# A nanobody against a bacterial TIGR03067 domain

The binder covers a loop-rich surface of a bacterial TIGR03067 domain-containing protein, where exposed hydrophobic side chains lie among polar groups and short stretches of strand.

Target: MMRGLIGGSLLPVLLAACSTTREVFPPLAGHWLPQSAVLGGQDFPVSNFDGAALNLTTESYEFAGDWGTYVLLDWDGSGGMDIHGVHGPNAGRTIPAIYELDWDQLVICYQLGAGDRPEGFESPAGSQVLLVRYSRGL

Starting nanobody: QVQLQESGGGLVQAGGSLRLSCAASGSISSFFFLGWYRQAPGKQRELVAVILIDVINYADSVKGRFTISRDNAKNTVYLQMDSLRPEDTAVYYCNAASGFGGTDGYWGQGTQVTVSS

In silico complex, binder last:
């Protein structure tokens, strides 16, 4: 069997098929129900969200009529996230965050103030950091 | 930039009331985070009350005694403090944030609240 014919035409197709294994990563897109929250080291009861869910697509967010886009980035061994508001209270703003996804559990740590992106999944006392744990809904 | 100035602090007996004001030099209607923090000597600053968008939350230690509110027409945030206790003694700070990371947070200079027993 000639090396050039097999390696040139069929190998790119096989490599493309191998790249489909990347689709087994859990998707961030989904309907996310708040389970717990902490703001500035204080309990933030999930009833404060009034039953709203965080709706993520591959590139957009929506929460209680506040909507915009988000960008994922690699941040110091964790998933980084920039949340850019388009409509609602966050319009024209960027919220630095970190996130961690484990199948049907999502944790997002938001810097709501002027400080730097959170460095860990905690809401320090006296901060403006909001830590929210979500479960995937229907 | 927005500047914040707290007022209304002072000396009060336990069980008394005070109302703190935080006057902003510009519009607060676009701020999604408006908070009161306090710091007692030798203690870490703690969040006392917050308006996050239109959601209000309190530290457990002040629930039922303190009330945060805003008046957008006056560009002012208030903290009504009732049934004051000696442990409420602290410098109280107003904070406002508009969500641009790193540049859009503002703190006041603080107002002293002293609750005598």
């Amino acid at each position: 069997m000639m090396r050039g014919l097999i390696g040139g035409s069929l190998l790119p197709v096989l490599l493309a098929a191998c790249s489909t294994t990347r689709e087994v990563f859990p998707p961030l897109a989904g309907h996310w129900l708040p389970q717990s929250a902490v703001l500035g080291g204080q309990d933030f009861p999930v009833s404060n969200f009034d039953g709203a869910a965080l709706n993520l697509t591959t590139e957009s967010y929506e929460f209680a009529g506040d909507w915009g886009t988000y960008v994922l980035l690699d941040w110091d061994g964790s998933g980084g996230m920039d949340i850019h508001g388009v409509h609602g209270p966050n319009a024209g703003r960027t919220i630095p965050a970190i996130y961690e996804l484990d199948w049907d559990q999502l944790v997002i740590c938001y810097q709501l103030g002027a400080g730097d992106r959170p460095e860990g999944f905690e809401s320090p006392a006296g901060s403006q950091v909001l830590l929210v744990r979500y479960s995937r809904g229907l | 930039q927005v500047q914040l100035q707290e007022s209304g602090g002072g000396l009060v007996q336990a069980g008394g009331s005070l109302r703190l004001s935080c006057a902003a030099s510009g519009s607060i209607s676009s701020f999604f985070f408006l908070g009161w923090y306090r710091q007692a000597p030798g203690k870490q600053r703690e969040l006392v009350a917050v308006i996050l968008i239109d959601v209000i939350n309190y530290a457990d230690s002040v629930k039922g005694r303190f009330t945060i509110s805003r008046d957008n027409a006056k560009n002012t945030v208030y903290l009504q403090m009732d049934s004051l206790r000696p442990e409420d003694t602290a410098v109280y700070y107003c904070n406002a944030a508009s969500g641009f990371g790193g540049t859009d947070g503002y703190w006041g200079q603080g107002t002293q609240v002293t609750v005598s027993s």

Numbering is sequential along each chain and follows no antibody scheme. All structures and outcomes here are computed predictions, with no assay behind them.

## The Phe44 and Leu39 patches

The first candidate is N57S, in CDR2. Binder Asn57 packs on the target's Phe44 and hydrogen-bonds to Asn48 and the Asp43 backbone. The predicted verdict is an impaired binder. Serine keeps the Phe44 and Asn48 contacts but loses Asp43, probably because it is too short, and binder Leu47 loses its backbone hydrogen bond to target Gln42.

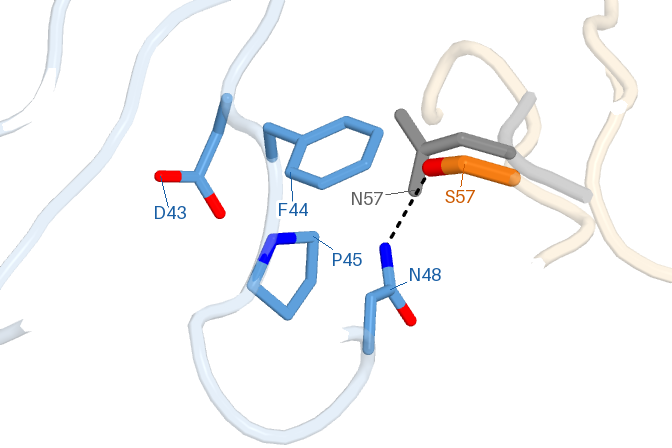
N57S beside target Asp43, Phe44 and Asn48, with the old side chain gray, the new one orange and target residues blue. Throughout, dashed lines are the polar contacts of just the one model drawn; the description keeps to bonds found in a majority of the models.

F33Y changes a CDR1 ring that rests on the target's Leu39, Leu112 and Gln128. The modelled outcome is an improvement. Tyrosine keeps the same partners, and binder Leu47 now packs on target Gln42. The added hydroxyl shows no hydrogen bond, so the contacts leave the gain largely unexplained. F33Y enters the working design.

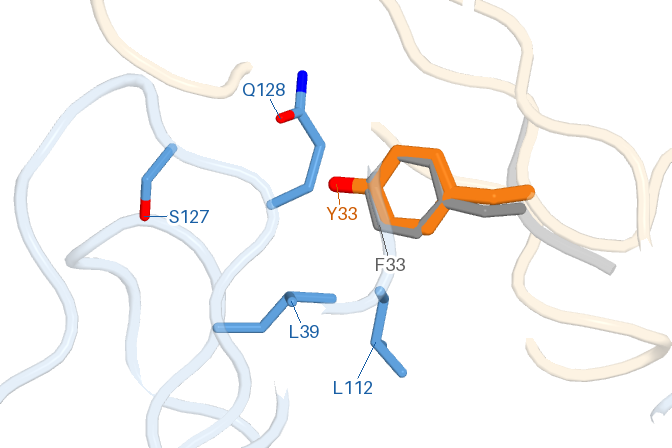
F33Y with target Leu39, Leu112 and Gln128.

N57R replaces the amide that links target Asp43 and Asn48. Should it be adopted, the target is expected to be held far more weakly. No reliable binding arrangement emerges. Arginine may simply be too long for this site, despite the acidic residue nearby.

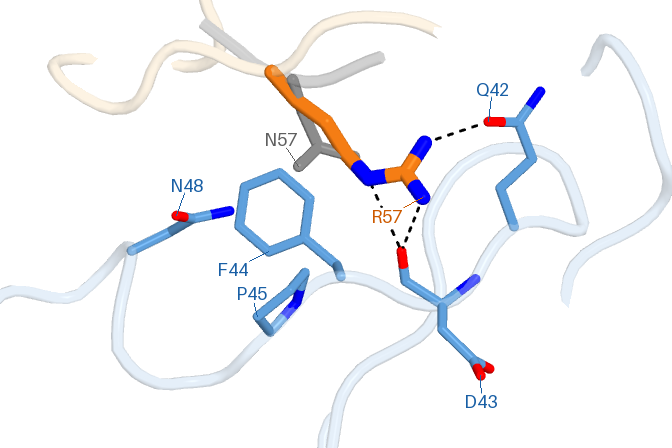
N57R with target Asp43, Phe44 and Asn48.

Y33L removes the ring lying against target Leu39, Leu112 and Gln128. The predicted interaction is greatly weakened. Leucine packs only on Gln128, and binder Leu47 and Ala59 lose contacts with target Gln42. Hydrophobicity alone seems insufficient without the reach and flat face of a ring.

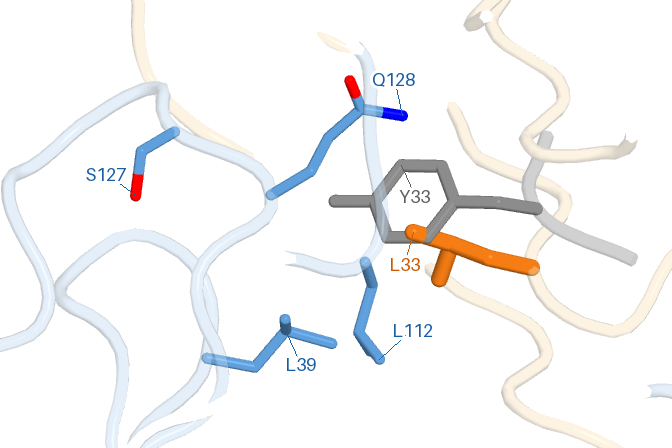
Y33L with target Leu39, Leu112 and Gln128.

## CDR1 and CDR3 around Leu112

In F32W/G105D, the outgoing Phe32 packs on target Arg93 and Leu112, while Gly105 only grazes target Ala114. The computed binding call is a gain. Trp32 keeps the same partners. Asp105 packs on target Gly113 and Ala114 and hydrogen-bonds to Gln128 and the Ala114 backbone. These polar links plausibly outweigh packing lost at binder Tyr37 and Leu47, although this candidate cannot separate the mutations. Both join the working design.

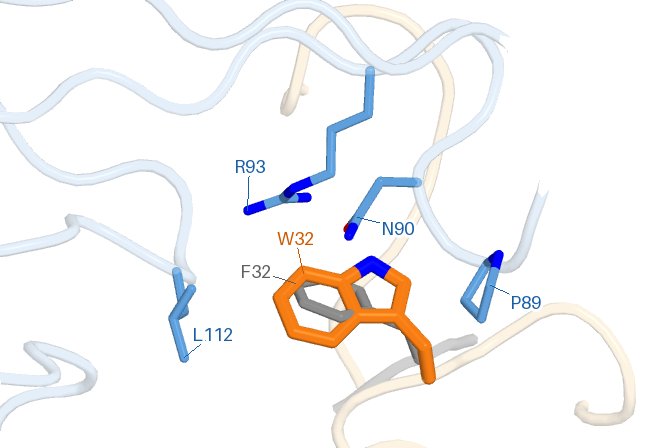
F32W with target Pro89, Arg93 and Leu112.

Y33T/G102A changes the ring on target Leu39, Leu112 and Gln128, along with a glycine that brushes target Arg93, Thr94 and Ala114. The predicted verdict is a severely impaired binder. Thr33 hardly reaches the leucines, and Ala102 only skims Ala114. Binder Trp32 gains contacts with target Asp66 and Pro89, but Arg45, Leu52 and Ile53 of the binder each lose an interaction. Ring removal is a likely cause, though Ala102 may contribute.

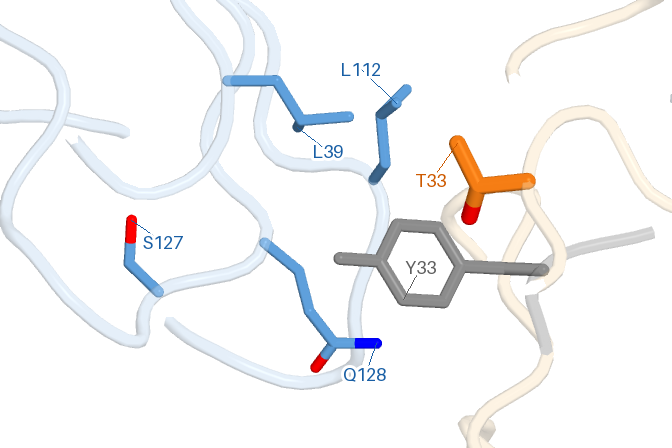
Y33T with target Leu39, Leu112 and Gln128.

A97W/G102Q enlarges Ala97, in light contact with target Leu112 and Gln128, and Gly102, which brushes target Arg93, Thr94 and Ala114. The modelled outcome is a decline. Trp97 packs on Leu112, Gly113 and Ala114, while Gln102 finds no lasting partner. Binder Asp105 loses its bond to the Ala114 backbone, so the added bulk may displace a useful polar contact.

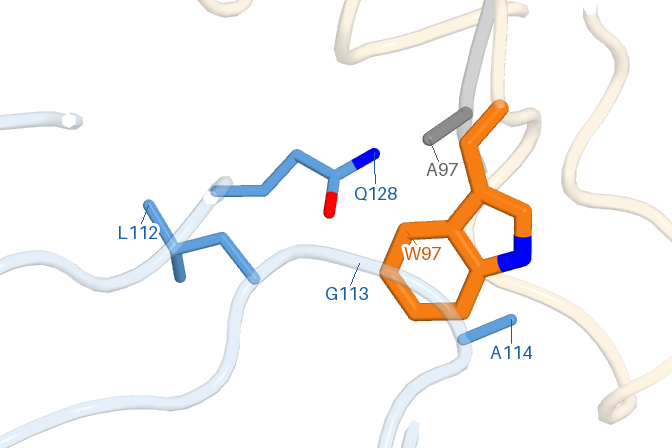
A97W with target Leu112, Gly113 and Ala114.

## The Phe44 and Leu39 patches with the Pro89 loop

N57M/G99Q exchanges the asparagine bonded to target Asp43 and Asn48, and a glycine that skirts target Gly92 and Arg93. With this pair, the target is expected to be held much more weakly. Met57 packs on target Gln42 and Phe44 without hydrogen bonding, and Gln99 only grazes target Gly88 through Arg93. Binder Ile56 gains a backbone bond to Asn48, but Leu47 loses its bond to Gln42, and binder Asp60 approaches the like-charged Asp43. Lost polar anchoring and repulsion may both matter.

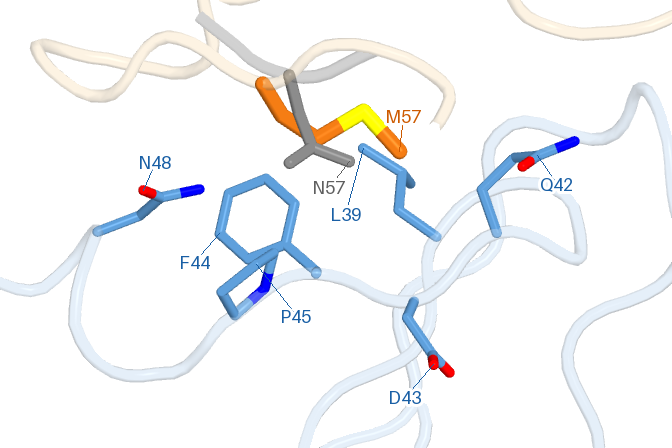
N57M with target Gln42, Asp43, Phe44 and Asn48.

Y33H/G99Y alters the ring on target Leu39, Leu112 and Gln128, and the glycine beside target Gly92 and Arg93. The predicted interaction is sharply weakened. The complex cannot be modelled with confidence. Histidine may be too small and polar for the leucines, or Tyr99 may crowd the loop.

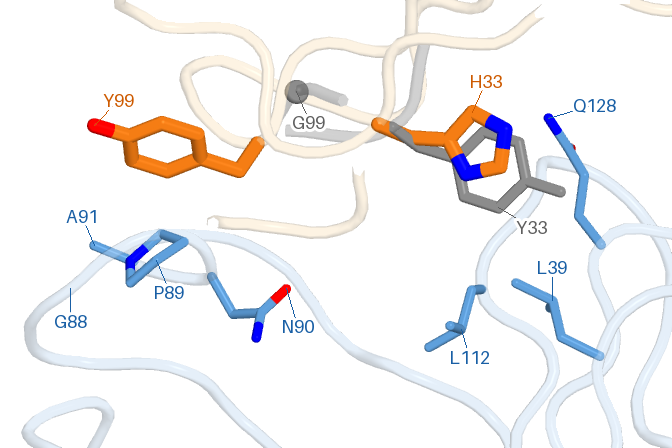
Y33H/G99Y with target Leu39, Pro89, Asn90, Leu112 and Gln128.

N57L substitutes a similarly sized hydrocarbon for the amide bonded to target Asp43 and Asn48. The computed binding call is a large loss. Leu57 packs on target Leu39 and Phe44, while binder Val50 loses Leu39 and binder Leu47 loses its bond to target Gln42. Together with the serine, arginine and methionine results, this suggests the site needs both asparagine's size and its hydrogen bonding.

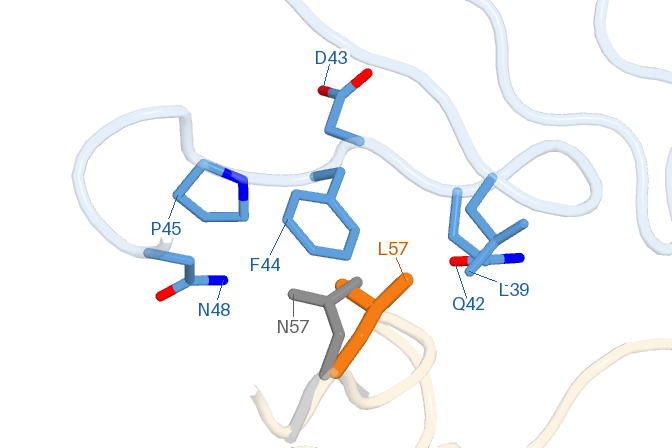
N57L with target Leu39, Asp43, Phe44 and Asn48.

Y33L returns, now alongside Trp32 and Asp105, removing the ring from target Leu39, Leu112 and Gln128. The predicted verdict is a heavily impaired binder. Leucine again packs only on Gln128, and binder Arg45, Leu47 and Leu52 lose contacts. A new salt bridge from binder Asp104 to target Arg93 apparently cannot replace the aromatic packing.

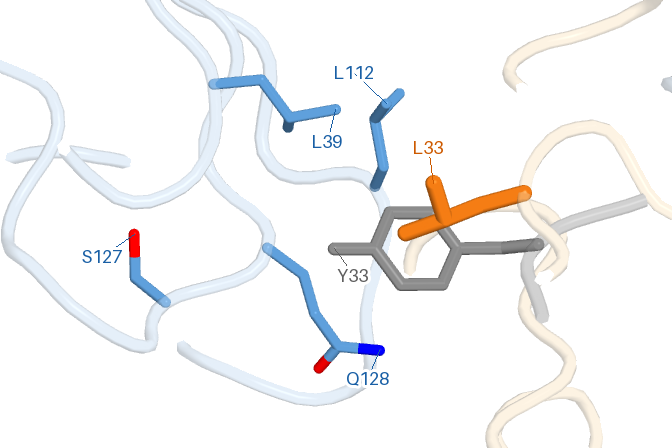
Y33L with target Leu39, Leu112, Ser127 and Gln128.

N57R is also tried on this background, replacing the amide bonded to target Asp43 and Asn48. The modelled outcome is a steep decline. Again no dependable complex appears, consistent with a poor fit for a long, charged side chain.

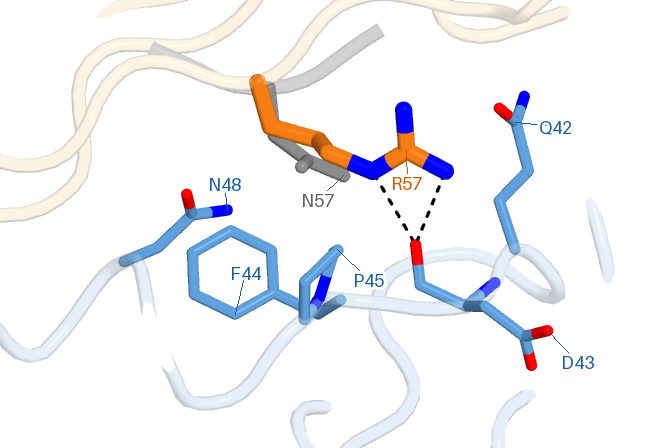
N57R with target Gln42, Asp43, Phe44 and Asn48.

## The Arg93 and Gln128 side

A97I/F100G changes Ala97, which grazes target Leu112 and Gln128, and Phe100, now only brushing target Gly92 and Arg93. With these mutations, the target is expected to be held more tightly. Ile97 lightly touches target Arg93, Leu112, Gly113 and Gln128, and Gly100 skims target Ala91. Binder Leu47 regains packing on Gln42, while Leu52 loses Leu112. The contacts offer no clear explanation, though CDR3 may settle more comfortably. Both mutations enter the working design.

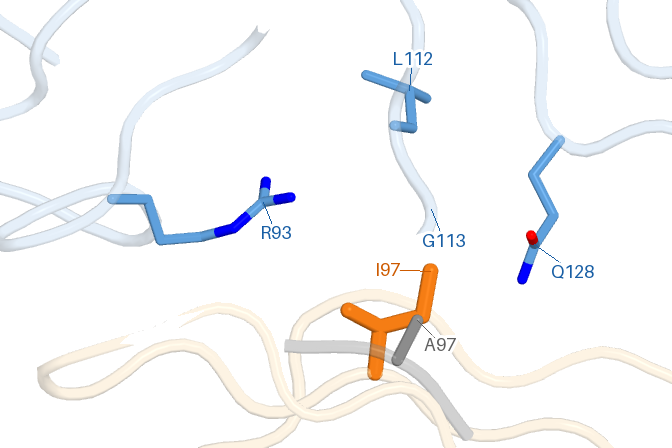
A97I with target Arg93, Leu112, Gly113 and Gln128.

W32F reverts the tryptophan, which now packs on target Pro89, Arg93 and Leu112. The predicted interaction is preserved. Phenylalanine keeps only Arg93, while binder Ile97 packs on target Gln128. Either ring seems adequate, hinting that Asp105 supplied more of the earlier paired gain. The working design keeps Trp32.

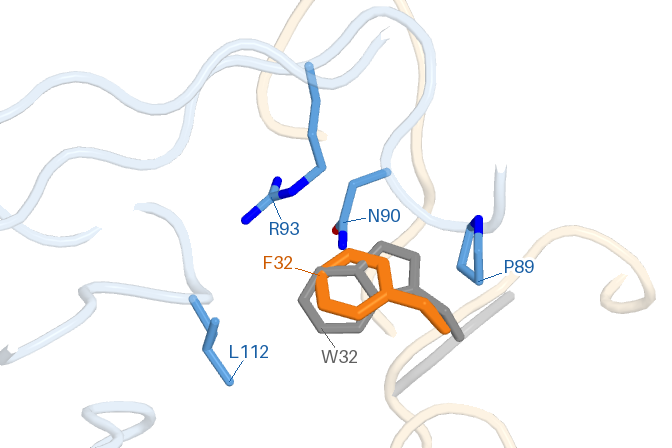
W32F with target Pro89, Arg93 and Leu112.

N95R replaces a CDR3 asparagine that hydrogen-bonds to target Gln128. The computed binding call is a large loss. No trustworthy placement is found, possibly because arginine overfills a space suited to a short amide.

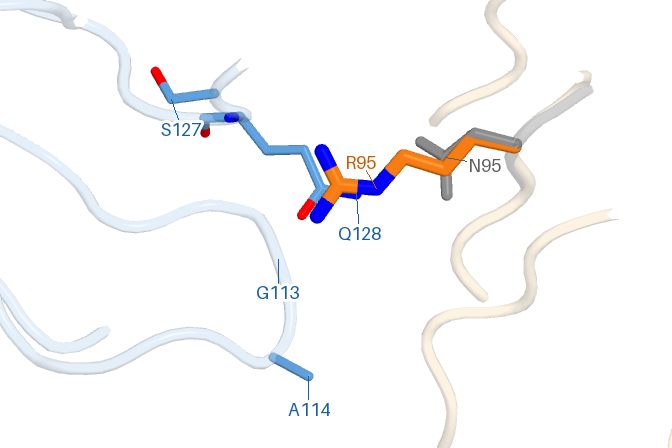
N95R laid onto the earlier design's pose, with target Gly113, Ala114, Ser127 and Gln128.

## What the target wants

The best design carries F32W/F33Y/A97I/F100G/G105D and is predicted to bind far better than the starting nanobody.

Final nanobody: QVQLQESGGGLVQAGGSLRLSCAASGSISSFWYLGWYRQAPGKQRELVAVILIDVINYADSVKGRFTISRDNAKNTVYLQMDSLRPEDTAVYYCNAISGGGGTDDYWGQGTQVTVSS

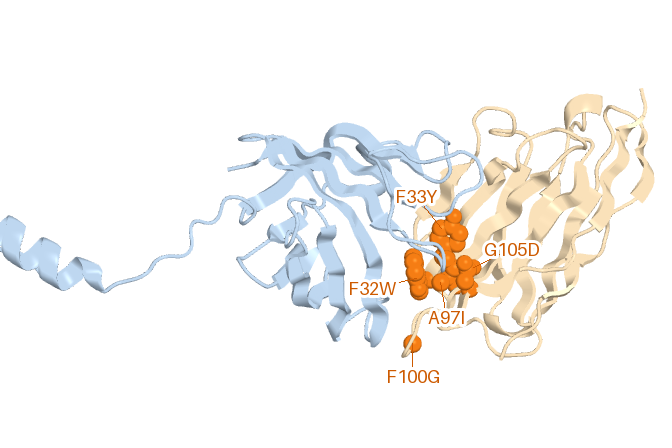
The final complex, with the target pale blue, the binder pale orange and side chains that differ from the start as orange spheres.

The predictions favor an aromatic ring at binder position 33, preferably tyrosine, spanning target Leu39 and Leu112, and either tryptophan or phenylalanine at 32 against target Arg93. They also favor compact polar side chains: Asn57 for target Asp43 and Asn48, Asn95 for Gln128, and Asp105 for Ala114 and Gln128. Ile97 and Gly100 are supported only as a pair.

Unmutated binder residues complete the modelled interface. Tyr37 and Arg45 hold the target's Gly126–Ser127 loop, Leu47 and Val50 cover Leu39, Leu52 and Val55 cover Phe44, and Thr103 bonds to Arg93.

The predictions argue against leucine at 33, arginine at 95, and shorter, hydrophobic or long charged replacements at 57. Enlarging Gly99 or Gly102 also fares poorly, though each is tested only alongside another mutation.